User: The target is a bacterial MmcQ-like protein: MADYPDVPEEFLARVRTRCAGLPEAVEERAWRGTRWRVGQRTFAHLLEVDGGKPASYAEASGLDSGSVLTFRATGPELVALSIAPHPFFKPRWAANVVGLVLDADTDWDEVGELLVESFCASAPKKLADRVDRPA

The starting nanobody, numbered sequentially along its chain, is: QLQLQESGPGLVKPSETLSLTCTVSGGSISSHISLWSWIRQPPGKGLEWIGHIYYSGSTNYNPSLKNRVTISVDTSKNQFSLKLSSVTAADTAVYYCARSTIWRPGRYSRGQGTLVTVSS

Modelled complex:
Amino acid sequence: MADYPDVPEEFLARVRTRCAGLPEAVEERAWRGTRWRVGQRTFAHLLEVDGGKPASYAEASGLDSGSVLTFRATGPELVALSIAPHPFFKPRWAANVVGLVLDADTDWDEVGELLVESFCASAPKKLADRVDRPA
Amino acid sequence: QLQLQESGPGLVKPSETLSLTCTVSGGSISSHISLWSWIRQPPGKGLEWIGHIYYSGSTNYNPSLKNRVTISVDTSKNQFSLKLSSVTAADTAVYYCARSTIWRPGRYSRGQGTLVTVSS
């Protein structure tokens, strides 16, 4: 088990709360930080970048230290977020994954909308159809 | 809860510029996942998309209106605006400002609308 710094507890609590209502979502420790999955697919991953590590996250986010949330995006959302400026970043290691730098100014309702979309892109249709996706 | 309110003159003379402002409350104009749109409905016709702006400053406009449209934001006032130049009677319509998400760009949360009449 890696002994990495964890994200601030407030950020974990905020993401946990937004994922708790998603059907059959599972929270678990990842190789670093915490992930949420449905079935075999990870739809959210919350982790701390520290001292430029992990290097791929530090490079993509521009952070030496800080908290990041990665999630899935497809279609028009992926296109828009892949070129969006800070706080978004685009990891090069996966085609349909987008990153978000978390800080004191984070809009947690917006994070909630992003997490719902990521869940629906990851979940079986039966579960995705049970999620309320307001306009 | 998100609310959008259109404001501006209801009467504009032909050849002049139509100028409207949308005041956003219950949400931020700087939202990273929102498209802020202007749409209109001419009398007896369907809705017509005018254009939208994304928080990055990126704009997209209806090709049929493109040379006459400017959409902009004022983050300090939590507002976005429409300017439509060189208007004619064909531009008479109810104008709406609206929000959609970047993944459902045609699903609007819209304001009450404001009638703009182009007349001498």
């Amino acid at each position: 088990m890696a002994d990495y710094p964890d994200v601030p507890e407030e950020f974990l609590a905020r993401v946990r709360t937004r994922c708790a209502g998603l059907p059959e979502a599972v929270e678990e420790r990842a190789w670093r930080g915490t992930r949420w999955r449905v079935g075999q697919r990870t739809f959210a991953h919350l982790l701390e970048v520290d001292g430029g590590k992990p290097a791929s996250y530090a490079e993509a986010s521009g952070l030496d230290s800080g908290s990041v949330l990665t999630f899935r995006a497809t279609g028009p959302e992926l296109v828009a977020l892949s070129i969006a400026p800070h706080p978004f970043f685009k990891p090069r290691w996966a085609a349909n994954v987008v990153g978000l730098v978390l800080d004191a100014d984070t809009d947690w309702d917006e994070v909630g909308e992003l997490l719902v979309e990521s869940f629906c892109a990851s979940a079986p249709k039966k579960l995705a159809d049970r999620v309320d996706r307001p306009a | 809860q998100l609310q959008l309110q259109e404001s501006g003159p209801g009467l504009v003379k032909p050849s002049e510029t139509l100028s409207l402002t949308c005041t956003v409350s219950g949400g931020s104009i700087s939202s990273h996942i929102s498209l802020w749109s202007w749409i209109r409905q001419p009398p007896g016709k369907g809705l017509e998309w005018i254009g939208h702006i994304y928080y990055s400053g990126s704009t997209n406009y209806n090709p049929s209106l493109k040379n006459r449209v400017t959409i902009s934001v004022d983050t300090s006032k939590n507002q976005f605006s429409l300017k439509l130049s060189s208007v004619t009677a064909a531009d008479t319509a109810v104008y709406y400002c609206a929000r959609s998400t970047i993944w459902r760009p045609g699903r609007y949360s819209r304001g009450q609308g404001t009638l703009v009449t182009v007349s001498s």

Reply: Every structure and binding outcome here is a prediction from a modeled interface, not a measurement.

User: What does mutating the binder's Arg99 to Tyr do?

Reply: Computed binding goes down sharply. Arg99, in CDR3, forms a salt bridge with the target's Glu113, which a neutral tyrosine cannot replace. The variant has no reliable pose, so blaming the lost charge is an inference.

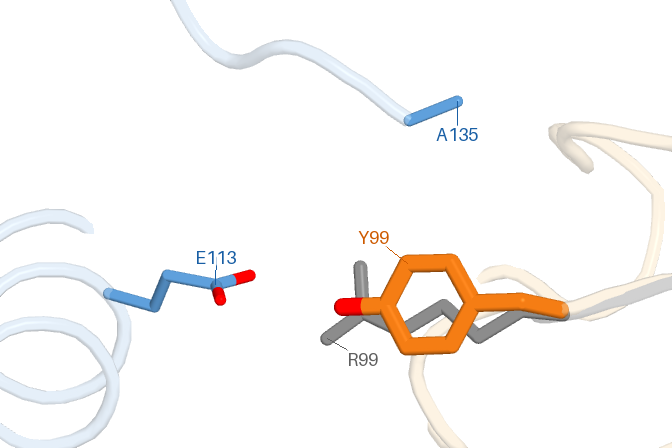
Arg99 to Tyr, overlaid on the earlier pose near target Glu113, with the old side chain gray, the new one orange and target residues blue. Each close-up shows one of several predicted models, with close polar atoms joined by dashes; the discussion ignores those that don't recur across predictions.

User: And Ile33 to Glu, in CDR1?

Reply: It comes out far behind the starting design in the prediction. Ile33 rests against the target's Glu110 and Glu113. The new contacts are uncertain, but another carboxylate would probably be repelled there.

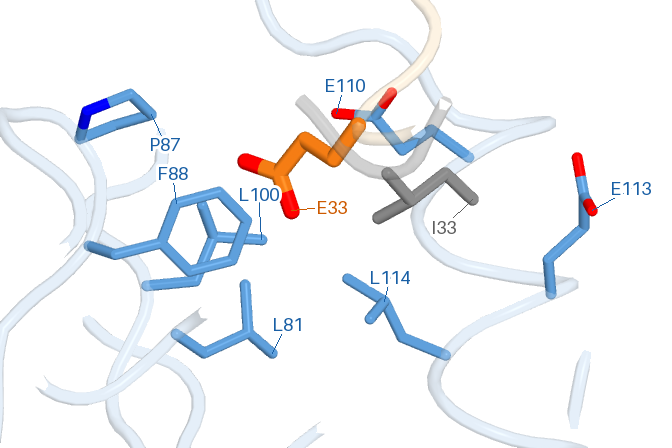
Ile33 to Glu, overlaid on the earlier pose near target Phe88, Glu110 and Glu113.

User: What about Arg99 to Lys?

Reply: Predicted affinity falls steeply, and no dependable pose emerges. Lysine keeps the positive charge, so the bridge to target Glu113 may also need arginine's reach and its broad, hydrogen-bonding guanidinium group.

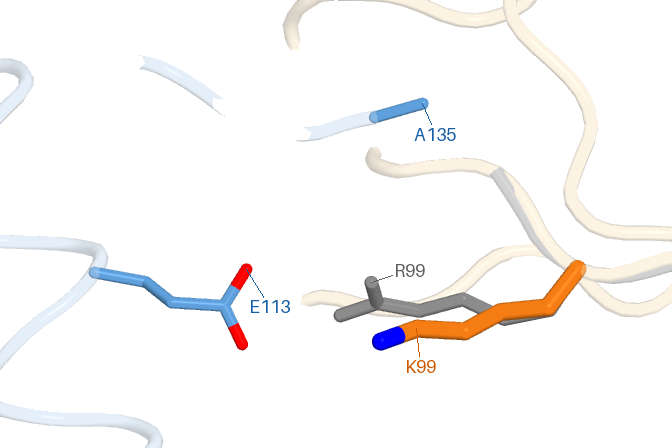
Arg99 to Lys, overlaid on the earlier pose near target Glu113 and Ala135.

User: How does His32 to Gln fare?

Reply: This CDR1 mutation is predicted to weaken binding greatly. His32 lies against the target's Pro87, Phe88 and Glu110, hydrogen bonding to Glu110 through both backbone and side chain. Glutamine cannot be placed reliably; it offers hydrogen bonds but may lack the ring's fit.

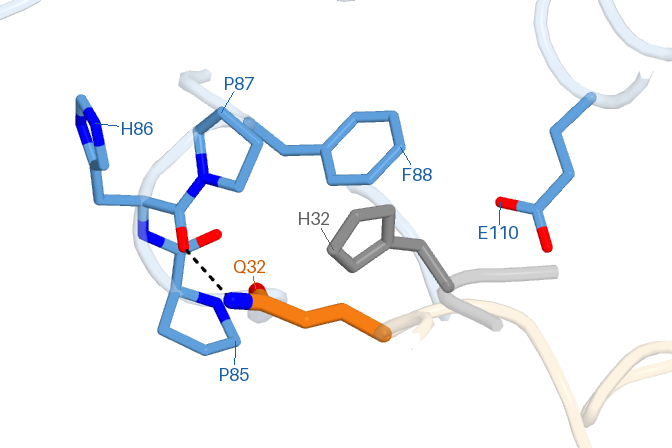
His32 to Gln, with target Pro87, Phe88 and Glu110.

User: What if His32 to Arg comes with Ile33 to His?

Reply: Together they send computed binding far down. The original residues both touch target Glu110 and its neighbors, and the replacements may fit that patch poorly. The pose is unresolved, and neither mutation can be blamed alone.

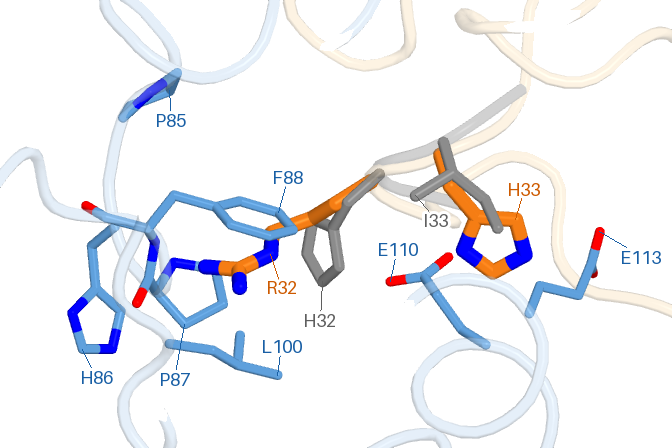
His32 to Arg and Ile33 to His, overlaid on the earlier pose near target Pro87, Phe88 and Glu110.

User: And Thr101 to Arg, in CDR3?

Reply: Predicted affinity rises, and this variant becomes the template. Threonine only grazes target Glu113, whereas arginine forms a salt bridge with target Glu117 and hydrogen bonds to the backbone of Pro134 and Ala135. A long, positive side chain seems to suit this acidic helix. The binder's Trp103 also trades contact with target Leu114 for Ala80.

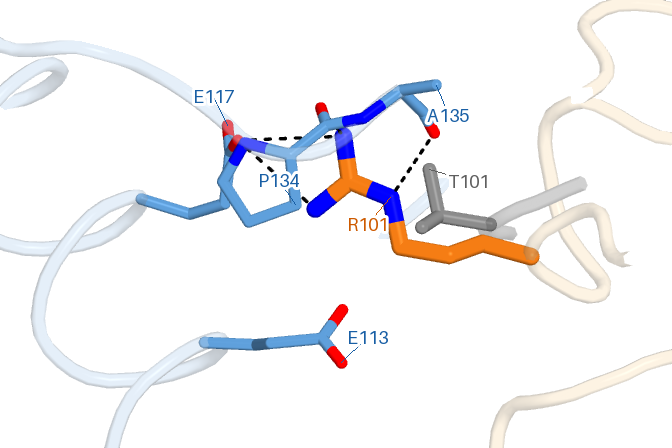
Thr101 to Arg, with target Glu113, Glu117, Pro134 and Ala135.

User: What happens with Arg101 to Tyr plus Ile102 to Leu?

Reply: The pair is predicted to impair binding severely, leaving no trustworthy pose. Tyrosine cannot keep the salt bridge to target Glu117, and leucine reshapes the side chain that meets target Ala80. Either could contribute.

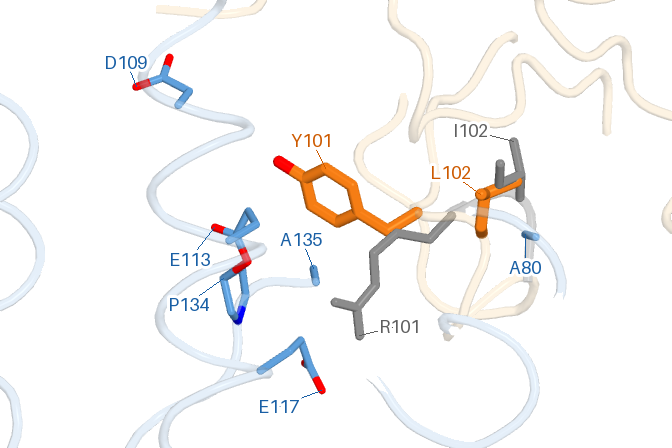
Arg101 to Tyr and Ile102 to Leu, with target Ala80 and Glu117.

User: How about Ser28 to Met, in CDR1?

Reply: Computed binding is essentially unchanged, so the template keeps serine. Methionine settles against target Asp107, which serine only brushes, but the added contact brings no evident gain.

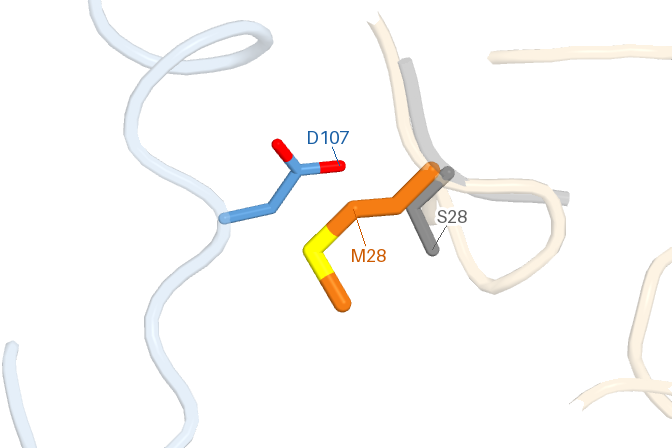
Ser28 to Met, with target Asp107.

User: And His32 to Asn?

Reply: The variant lands far behind the template in the prediction, with its placement uncertain. Like glutamine, asparagine is polar but has no ring, which suggests that histidine's fit against target Pro87 and Phe88 matters alongside its bonds to Glu110.

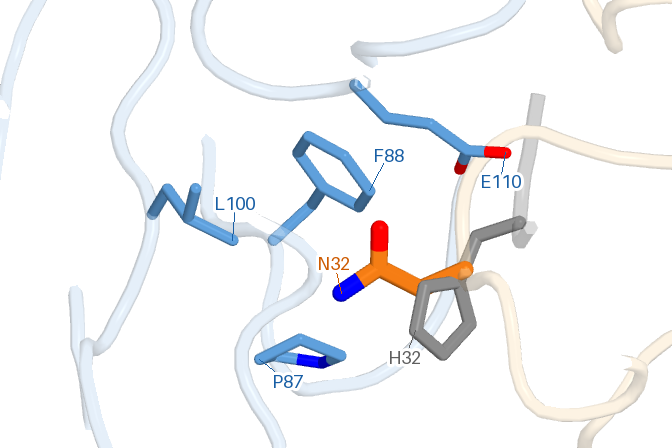
His32 to Asn, with target Pro87, Phe88 and Glu110.

User: What does Arg101 to Tyr do by itself?

Reply: Predicted affinity falls sharply even with the binder's Ile102 intact. No clear pose shows why, but losing arginine's links to target Glu117, Pro134 and Ala135 is a likely cause, perhaps compounded by the bulky ring.

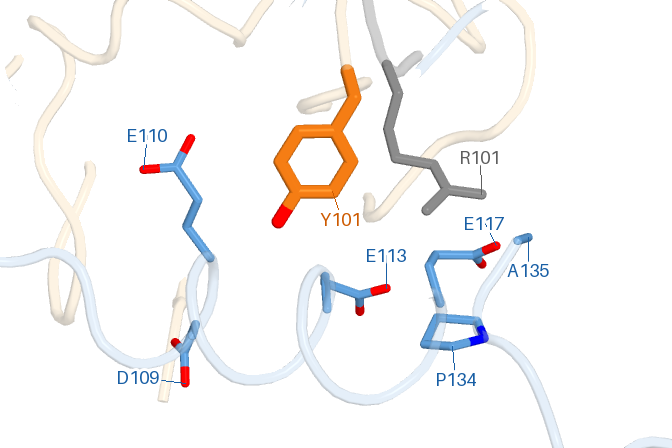
Arg101 to Tyr, with target Glu117, Pro134 and Ala135.

User: What about Arg99 to Gly?

Reply: It is predicted to weaken binding greatly, and its pose is undetermined. Glycine has no side chain to reach target Glu113. Taken with tyrosine and lysine, this points to a specific need for arginine.

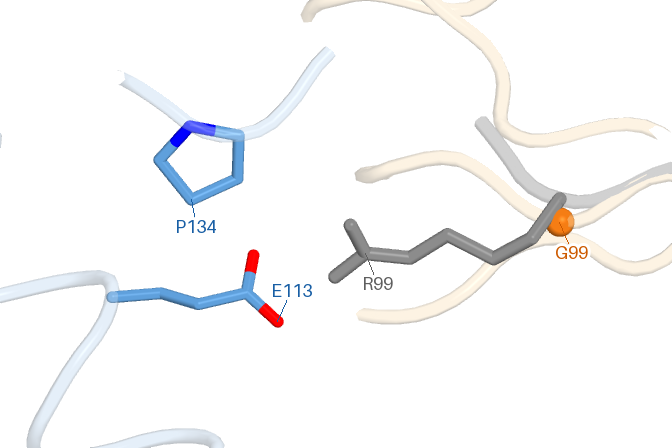
Arg99 to Gly, overlaid on the earlier pose near target Glu113 and Pro134.

User: And Arg104 to Gly, also in CDR3?

Reply: Computed binding goes down steeply, with no settled pose. Arg104 pairs with target Glu117 in the starting design but has no stable partner in the template, so contacts do not explain this. Glycine may loosen the loop, or the lost charge may reduce attraction to the acidic surface.

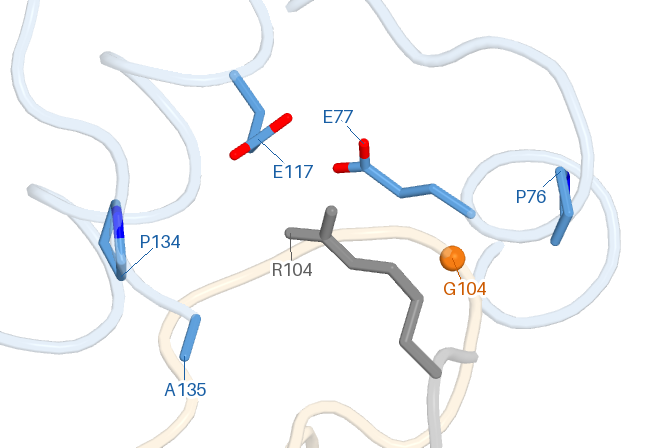
Arg104 to Gly, overlaid on the earlier pose near target Glu117, Pro134 and Ala135.

User: How does Ile33 to Val turn out?

Reply: It comes out far behind in the prediction. Valine still touches target Phe88 and Glu110 but loses isoleucine's backbone hydrogen bond to Glu110. The binder's His32 also loses its hydrogen bonds to that glutamate, and Arg101 its bridge to target Glu117. Removing one carbon apparently shifts how both loops sit.

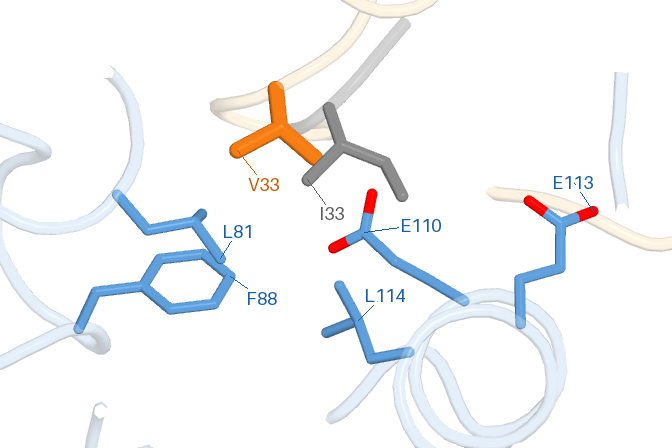
Ile33 to Val, with target Leu81, Phe88, Glu110 and Leu114.

User: What about His32 to Glu with Tyr108 to Gly?

Reply: Predicted affinity falls a long way, and the binder cannot be placed with confidence. Glutamate would put negative charge beside target Glu110. Tyr108, in CDR3, only skims target Ala135 but might support its own loop. The two effects cannot be separated.

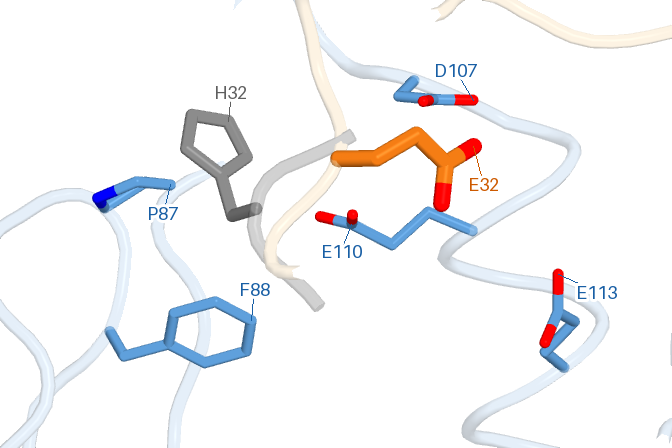
His32 to Glu, overlaid on the earlier pose near target Pro87, Phe88 and Glu110.

User: And Gly26 to His with Ile29 to Val, both in CDR1?

Reply: They are predicted to strengthen binding, and both join Arg101 in the template. Before and after, position 26 hardly reaches target Asp109 and position 29 has no lasting target contact. However, the binder's Gly27 gains a backbone hydrogen bond to Asp109. The loop may be reshaped, though neither mutation can take the credit alone.

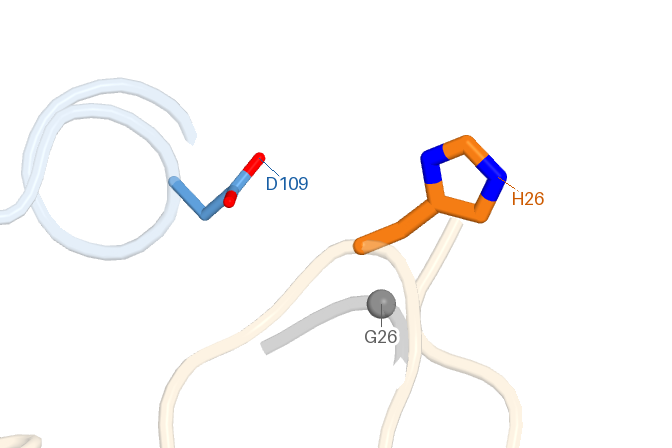
Gly26 to His, with target Asp109.

User: What does Ser28 to Met do on this template?

Reply: Computed binding goes up greatly, and the mutation is kept. Where serine scarcely meets target Asp107, Met28 lies against it and adds a backbone hydrogen bond. The binder's His32 gains contact with target Pro85 and a hydrogen bond to the backbone of His86, while Ile33 reaches target Leu81. Binder Gly27 and His32 lose their backbone bonds to target Asp109 and Glu110, and Arg101 its bridge to target Glu117. Since the same mutation is neutral earlier, its benefit appears to depend on His26, Val29 or both.

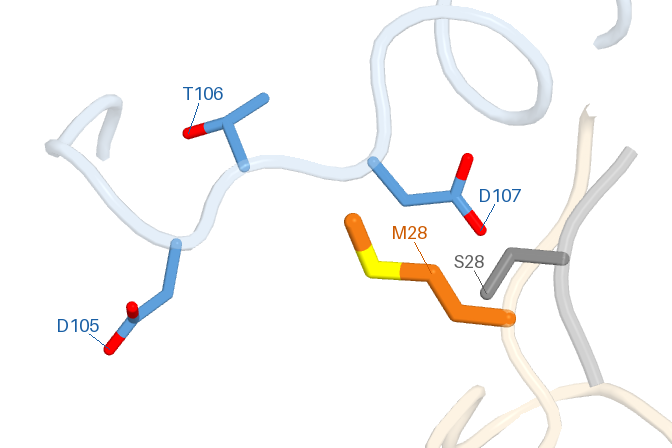
Ser28 to Met, with target Asp105, Thr106 and Asp107.

User: Which design is best overall?

Reply: The one combining Gly26 to His, Ser28 to Met, Ile29 to Val and Thr101 to Arg comes out far ahead of the start in the prediction, with a confidently modeled interface: QLQLQESGPGLVKPSETLSLTCTVSHGMVSSHISLWSWIRQPPGKGLEWIGHIYYSGSTNYNPSLKNRVTISVDTSKNQFSLKLSSVTAADTAVYYCARSRIWRPGRYSRGQGTLVTVSS

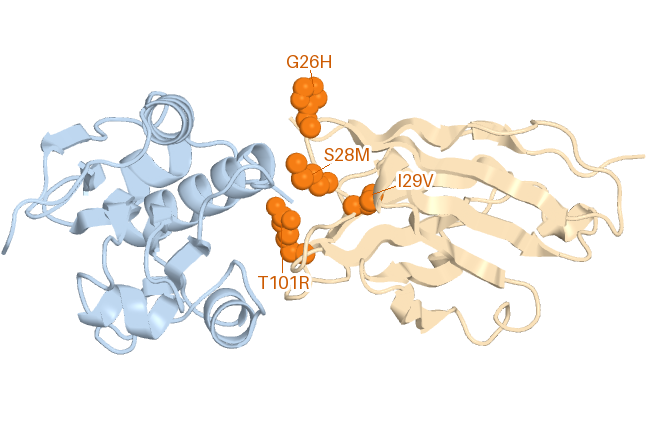
The whole final complex, with the target pale blue, the binder pale orange and side chains that differ from the start as orange spheres.

User: What does this target want from a binder?

Reply: The predictions favor CDR3 arginines facing the target's acidic helix and chain end. In the final model, Arg99 pairs with target Glu113, Arg101 with target Glu110 and Glu113, and Arg104 hydrogen bonds to the target backbone at Pro134 and Ala135. Nonpolar side chains lie alongside: Ile102 meets target Ala80, and Trp103 covers target Pro76, Glu77, Ala80 and Leu81.

In CDR1, they favor histidine at 32 against the target's loop around Pro85, and isoleucine at 33 against target Leu81, Phe88, Glu110 and Leu114, with Ser31 hydrogen bonding to target Glu110. Methionine at 28 suits target Asp107 when accompanied by the binder's His26 and Val29.

They disfavor replacing the arginines at 99, 101 or 104 and putting acidic side chains near the target's glutamates. Even conservative swaps, such as lysine at 99, an amide at 32 or valine at 33, sharply lower predicted affinity.